Mutations in a minibinder directed at a Porphyromonas DUF695 protein

The target was a DUF695 domain-containing protein from Porphyromonas.

Target sequence: MAKVSDEMLTVLLEGEHNPELMRFLLVRKELMPHLETGKYPYRIEIRWAYEGDRRGMPADAVGAEMEAFETALSPALERNKLALLAYSCTGEGLKEWVYYTRNLKAFGETLNTALSDLPQFPLSFEADEDREASMFKEVFALAMDMAQEEE

Starting binder sequence: RRRFPASLSEENLDWLREQLRERLGGEVSRRLAERLLEWLVRHRFSDEADVERALDYVAKAYRRGGQVAFAR

Computed backbone of the complex, before any changes:
């Protein structure tokens, strides 16, 4: 089985309610064929609320903590082919990561183990079944439309 | 440092390209810098600190995936 590509398309967006704020949407470019296998039916949102700066972005120290979280979690999930990062969005005082996983219980166990040596981060979680990857399809289509405007 | 002038000028473009080059450690396409400058102007970035923060995030994104788009 080939490794899923890490290539991301980043879209710089304005704030949803305040055009002076920034949002960064990162979408995994080559993910759809893997989601279409039906092997990853569960969609998990991980959210981290933070105090945004003037443009809605996290301070450097908070950003470094978020990078530590990502570096600990994503390899652990993908090494076992348990879950795939689909997209993330940072801005307006919130960072969200969306994963698709084979198994919710195993996801939680892997997350707890991967984060065991790190500080307690202010994370919240939502899970939903999304067998057709409908949410990813919508986000991917939006990102691709914006990328085409740069042609 | 003086405030970043929010305009579509060659001076601002040259400055922006150098700032991106410093962050990425290599050549930066003129097109990427033009798109970013246009976006910053449209969204009224005029503070050099604001622009430098935006550049930090854009550079991180570019290193992550190598492609950045700018929504209107």

All structures and outcomes described here were computed by a predictive model rather than measured, and real binding may differ.

1. The first candidate, D50E in helix 3 of the binder, ranked about level with the starting design, which remained the template, the best design so far. Glutamate kept the salt bridges that aspartate had made with target R54 and R55 but no longer packed against them. The backbone of binder H43 and R44 gained hydrogen bonds to target R55, while binder D47 lost its salt bridge with target R54, so gains and losses may have cancelled.

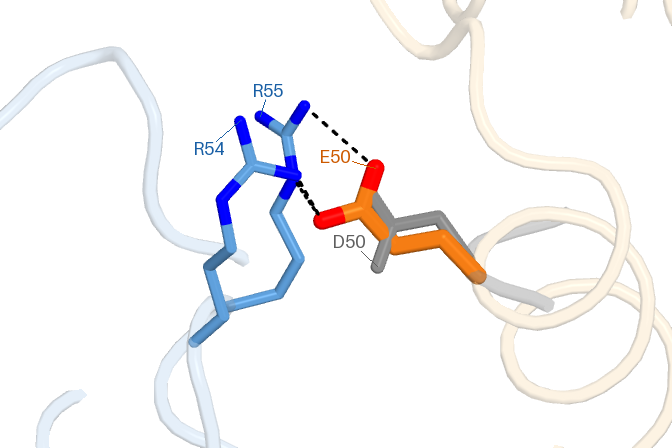
D50E is shown with the old side chain in gray, the new one in orange, and target R54 and R55 in blue. Only one of the repeated predictions is pictured each time, with dashes for its possible hydrogen bonds; the text goes by what most predictions agree on, which may be fewer bonds.

2. With D50Y at the same position, predicted binding was weaker. Tyrosine lay against target M22, R55 and M57 and hydrogen-bonded to the R55 backbone, but could not replace the salt bridges of aspartate. Although binder F45 and D47 gained contacts, binder Y57, V58 and K60 lost theirs with target P58, F24 and E67, respectively. An acid probably suited this arginine-bearing loop better than a bulky, neutral ring.

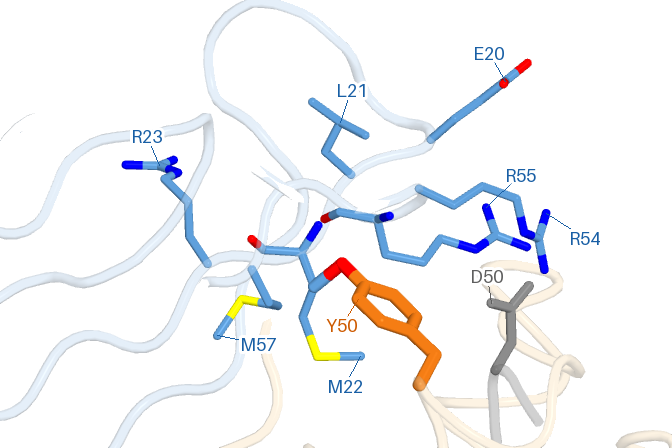
D50Y is shown with target residues including M22, R54, R55 and M57.

3. A candidate combining L36W and H43Y in helix 2 with R72H at the C-terminus ranked far lower. In the template, binder H43 packed against and hydrogen-bonded to target E14, binder R72 only grazed target E149, and binder L36 had no consistent partner. The new complex could not be modelled reliably, and no single mutation could be blamed.

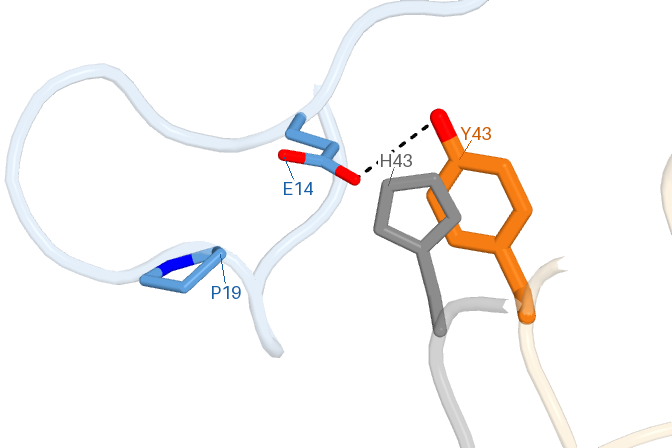
H43Y is shown beside target E14 and P19.

4. The mutation W39F in helix 2 weakened predicted binding. Tryptophan had rested on target L12 and M22, whereas phenylalanine touched L12 and L13 and no longer reached M22. New hydrogen bonds from binder H43 and R44 to the target's loops did not make up the difference. The larger indole ring may have been needed to span these hydrophobic strand residues.

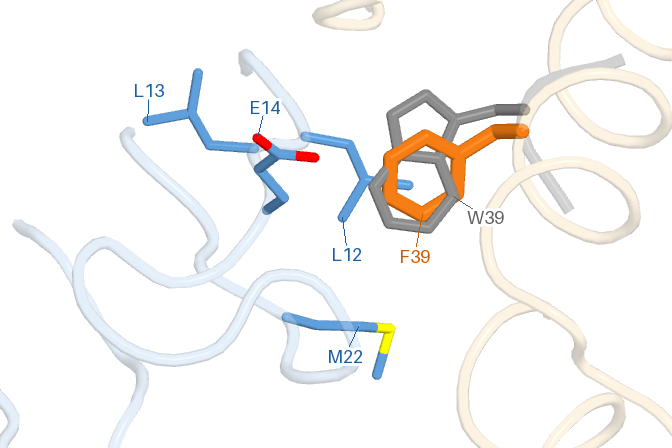
W39F is shown with target L12, L13, E14 and M22.

5. V68I, in the binder's C-terminal loop, ranked higher, and this candidate became the template. Both valine and isoleucine packed against target T10, on the strand with which this loop paired. The extra carbon may have filled the space there more completely while preserving a β-branched shape suited to an extended backbone, although no new contact explained the gain.

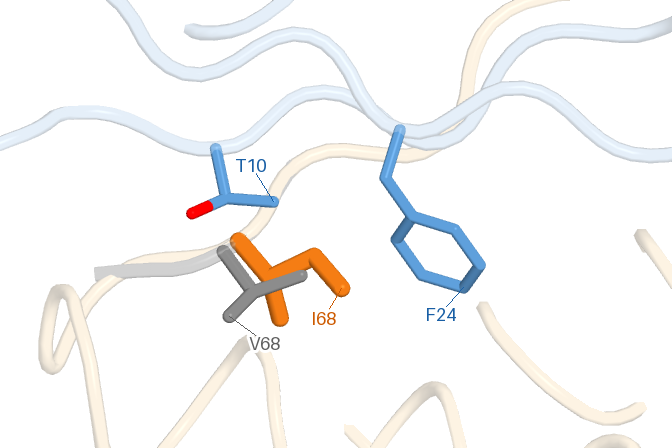
V68I is shown near target T10 and F24.

6. When H43F in helix 2, V58F in helix 3 and A69F in the C-terminal loop were introduced together, predicted binding was far weaker. The original residues had contacted target E14, F24 and A147, respectively, and the backbone of binder A69 had paired with target T10 and L12. No dependable arrangement of the two proteins emerged. Crowding by the rings and loss of the histidine's hydrogen bond to target E14 were both plausible causes, but neither was tested alone.

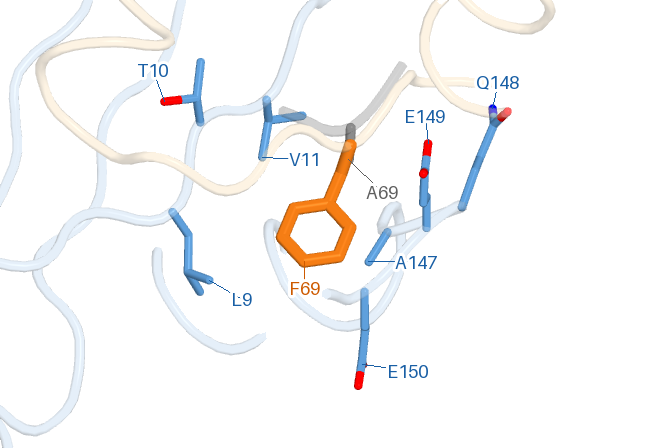
A69F is shown with target L9 to V11 and A147 to E150.

7. E18R, in helix 1, left predicted binding essentially unchanged, and the template was kept. Neither glutamate nor arginine made lasting contact with the target, which probably explained why a full reversal of charge was tolerated.

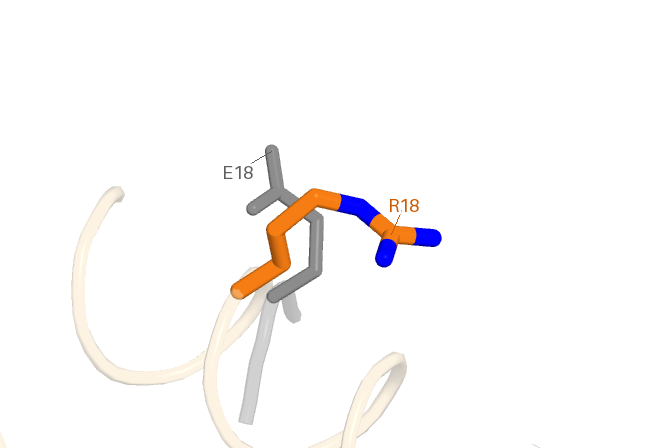
E18R is shown with no target residue close enough to be drawn.

8. The candidate carrying R64K in helix 3 ranked alongside the template and was not adopted. Like arginine, lysine packed against target L26 and formed a salt bridge with target E70. It also paired with target E67, but lay close to the positive charge of target K95, so repulsion may have offset the added attraction.

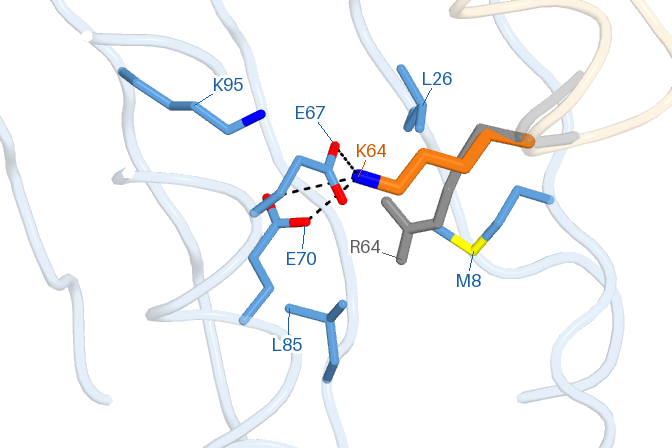
R64K is shown with target residues including L26, E67, E70 and K95.

9. Combining D50S and K60M in helix 3 with F70M in the C-terminal loop gave a far lower rank. In the template, binder D50 and K60 formed salt bridges with target R55 and E67, respectively, and binder F70 lay against target L12. The mutations removed both charges and the aromatic ring, and the binder could no longer be placed with confidence. Their separate contributions remained unknown.

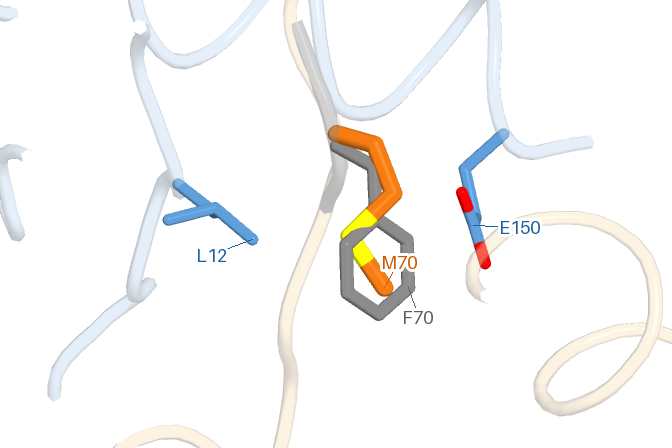
F70M is shown with target L12 and E150.

10. R35E in helix 2 made little difference to predicted binding and was not carried forward. Arginine had packed against target E150 and formed a salt bridge with it, whereas glutamate found no regular partner. Meanwhile, binder R64 gained contact with target M8, and binder I68 with target F24. Either these compensated or the salt bridge had contributed little.

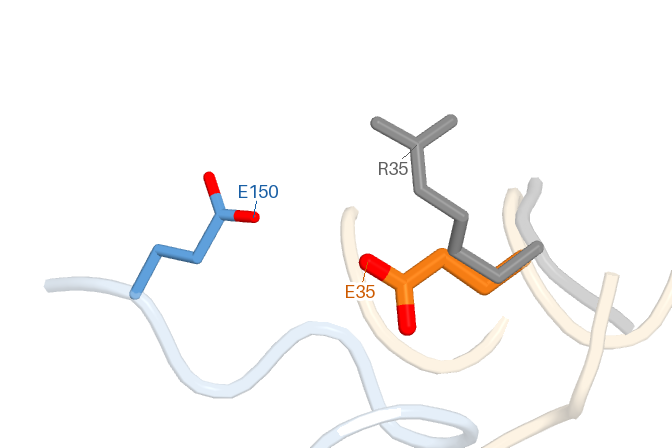
R35E is shown beside target E150.

11. Predicted binding was weaker with R53Q in helix 3. The arginine's salt bridge with target D60 gave way to a hydrogen bond from glutamine to target D53. Binder R44 gained interactions with target E20 and R55, yet the candidate still fell short. A positive charge therefore seemed preferable opposite these target aspartates.

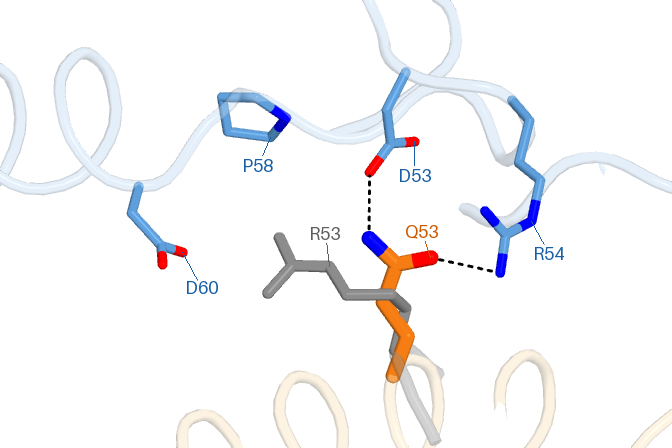
R53Q is shown with target D53, R54, P58 and D60.

12. Q67G, in the loop following helix 3, strengthened predicted binding and joined V68I in the template. Glutamine had packed against target L9, hydrogen-bonded to target K29 and paired through its backbone with target T10, whereas glycine only brushed T10. Binder R35 also lost its salt bridge with target E150, but binder I68 reached target F24 and the backbone of binder R44 bonded to target R55. The contacts alone did not explain the gain; glycine's flexibility may have let the loop settle with less strain.

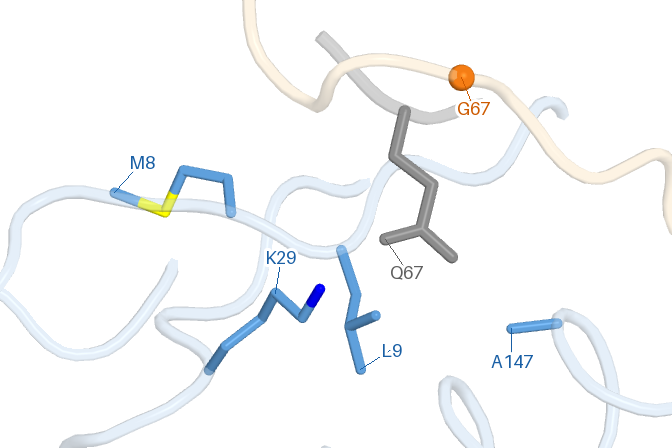
Q67G is shown with target M8, L9, K29 and A147.

13. The helix 3 mutation A54L ranked lower than this template. Leucine packed against target M22, as alanine had, without finding a new partner. Binder D50 and R53 gained contacts, but binder F45 came away from target M22, and binder R44 and Y57 lost hydrogen bonds to target R55 and D53, respectively. The larger side chain may have displaced its neighbours at a site already well filled.

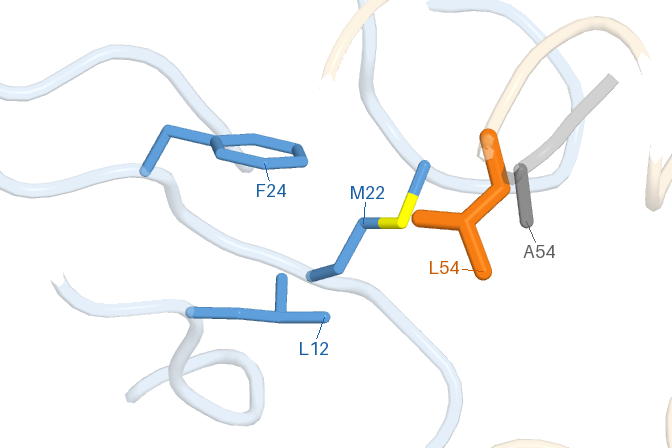
A54L is shown with target L12, M22 and F24.

14. G67T, in the C-terminal loop, gave weaker predicted binding. Threonine restored the packing against target L9 and the backbone bond to target T10 seen with glutamine. However, binder I68 lost target F24, and binder W39 lost target E14. Since both glutamine and threonine ranked below glycine, backbone freedom appeared to matter more here than direct contact.

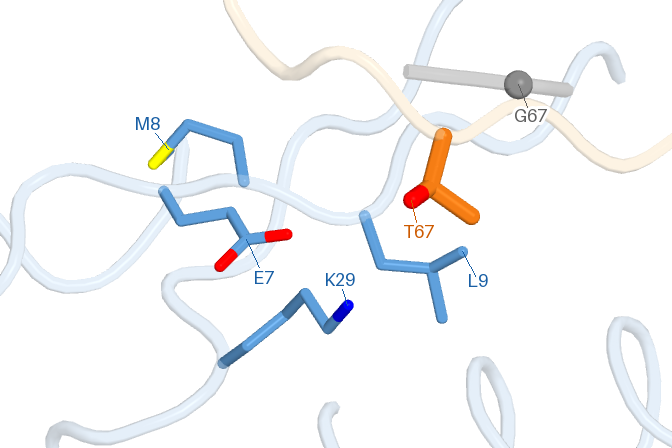
G67T is shown with target E7, M8, L9 and K29.

15. With W39A in helix 2, the candidate ranked far lower. Tryptophan had covered target L12, E14 and M22, and reducing it to a methyl group left no reliably modelled complex. Together with the smaller penalty for phenylalanine, this single mutation suggested that a broad aromatic surface here anchored the interface.

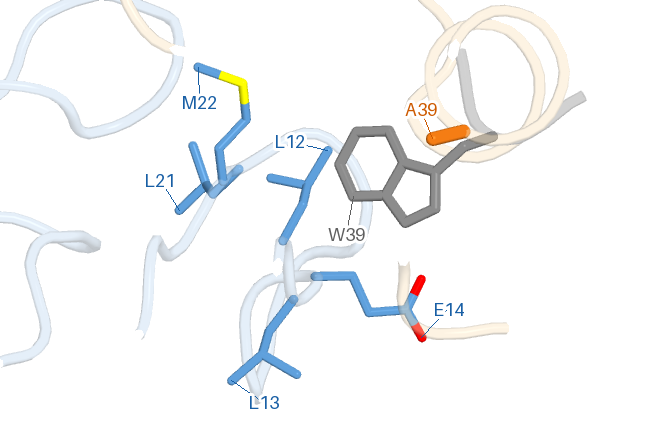
W39A is shown with target L12, L13, E14, L21 and M22.

16. A61I in helix 3 left the rank about the same, so alanine was retained. Alanine had touched only target F24, while isoleucine also reached target T10 and L26. Binder D50 and G67 gained contacts as well, but binder R64 lost its packing against target L26. The site apparently had room for a larger hydrophobic residue without rewarding it.

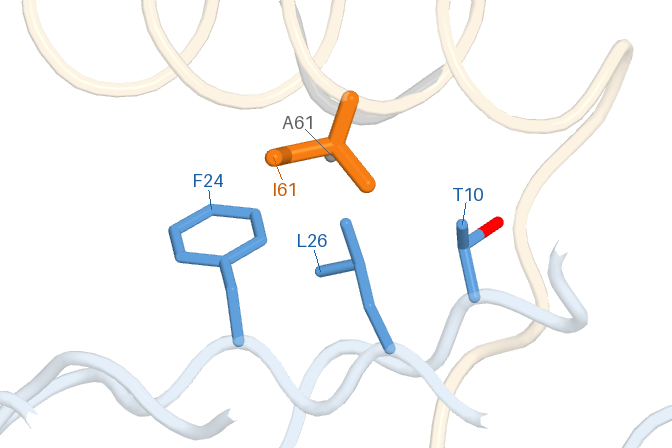
A61I is shown with target T10, F24 and L26.

17. D50E and Y57H in helix 3, together with A69V in the C-terminal loop, gave stronger predicted binding, and all three entered the template. Binder E50 formed salt bridges with target R54 and R55, where aspartate had reached only R55, while binder D47 lost its bridge to target R54. Binder H57 kept tyrosine's packing against target F24 and M57 but not its hydrogen bond to target D53. Binder V69 preserved the backbone pairing with target T10 and L12, and packed against target V11, A147 and E150 in place of M146. D50E alone had been neutral on an earlier template, but the gain could not be assigned to any one mutation.

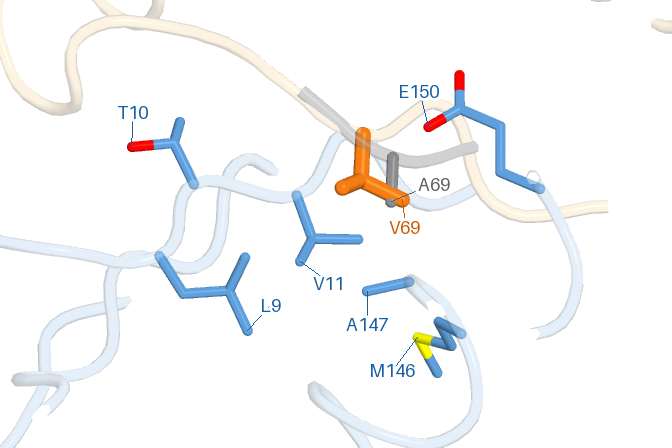
A69V is shown with target L9, T10, V11, M146, A147 and E150.

This last candidate was the best overall. It carried D50E, Y57H, Q67G, V68I and A69V, ranked far higher than the starting design, and had a confidently predicted interface.

Final binder sequence: RRRFPASLSEENLDWLREQLRERLGGEVSRRLAERLLEWLVRHRFSDEAEVERALDHVAKAYRRGGGIVFAR

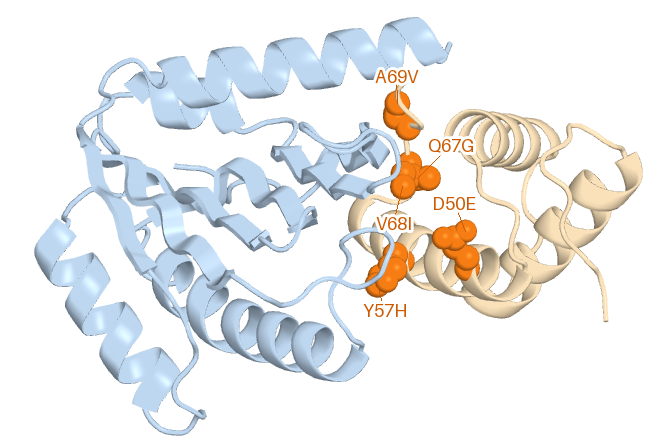
The final complex is shown with the target in pale blue, the binder in pale orange, and the side chains that differ from the start as orange spheres.

Taken together, the predictions favored a binder that covered the hydrophobic strand residues L12, M22 and F24 of the target. Tryptophan at binder position 39 was the clearest requirement, and alanine was preferred to leucine at position 54. Target F24 was covered by a ring at binder position 57 and by binder V58, A61 and I68. The binder's C-terminal loop paired with the backbone of target T10 and L12 through positions 69 and 71. It fared best with glycine at 67 and isoleucine at 68, accompanied in the best design by valine at 69 and phenylalanine at 70.

Around this core, the predictions favored complementary charges: an acid at binder position 50 facing target R54 and R55, and arginine at binder position 53 facing target D53 and D60. Binder H43 and K60 met target E14 and E67, although neither was mutated alone, and binder positions 18, 35, 61 and 64 tolerated the substitutions tried. The changes to avoid in the binder, by these predictions, were shrinking W39, enlarging A54, adding a side chain at 67, and removing the charge at 50 or 53, as well as the combinations that introduced several large aromatic residues at once.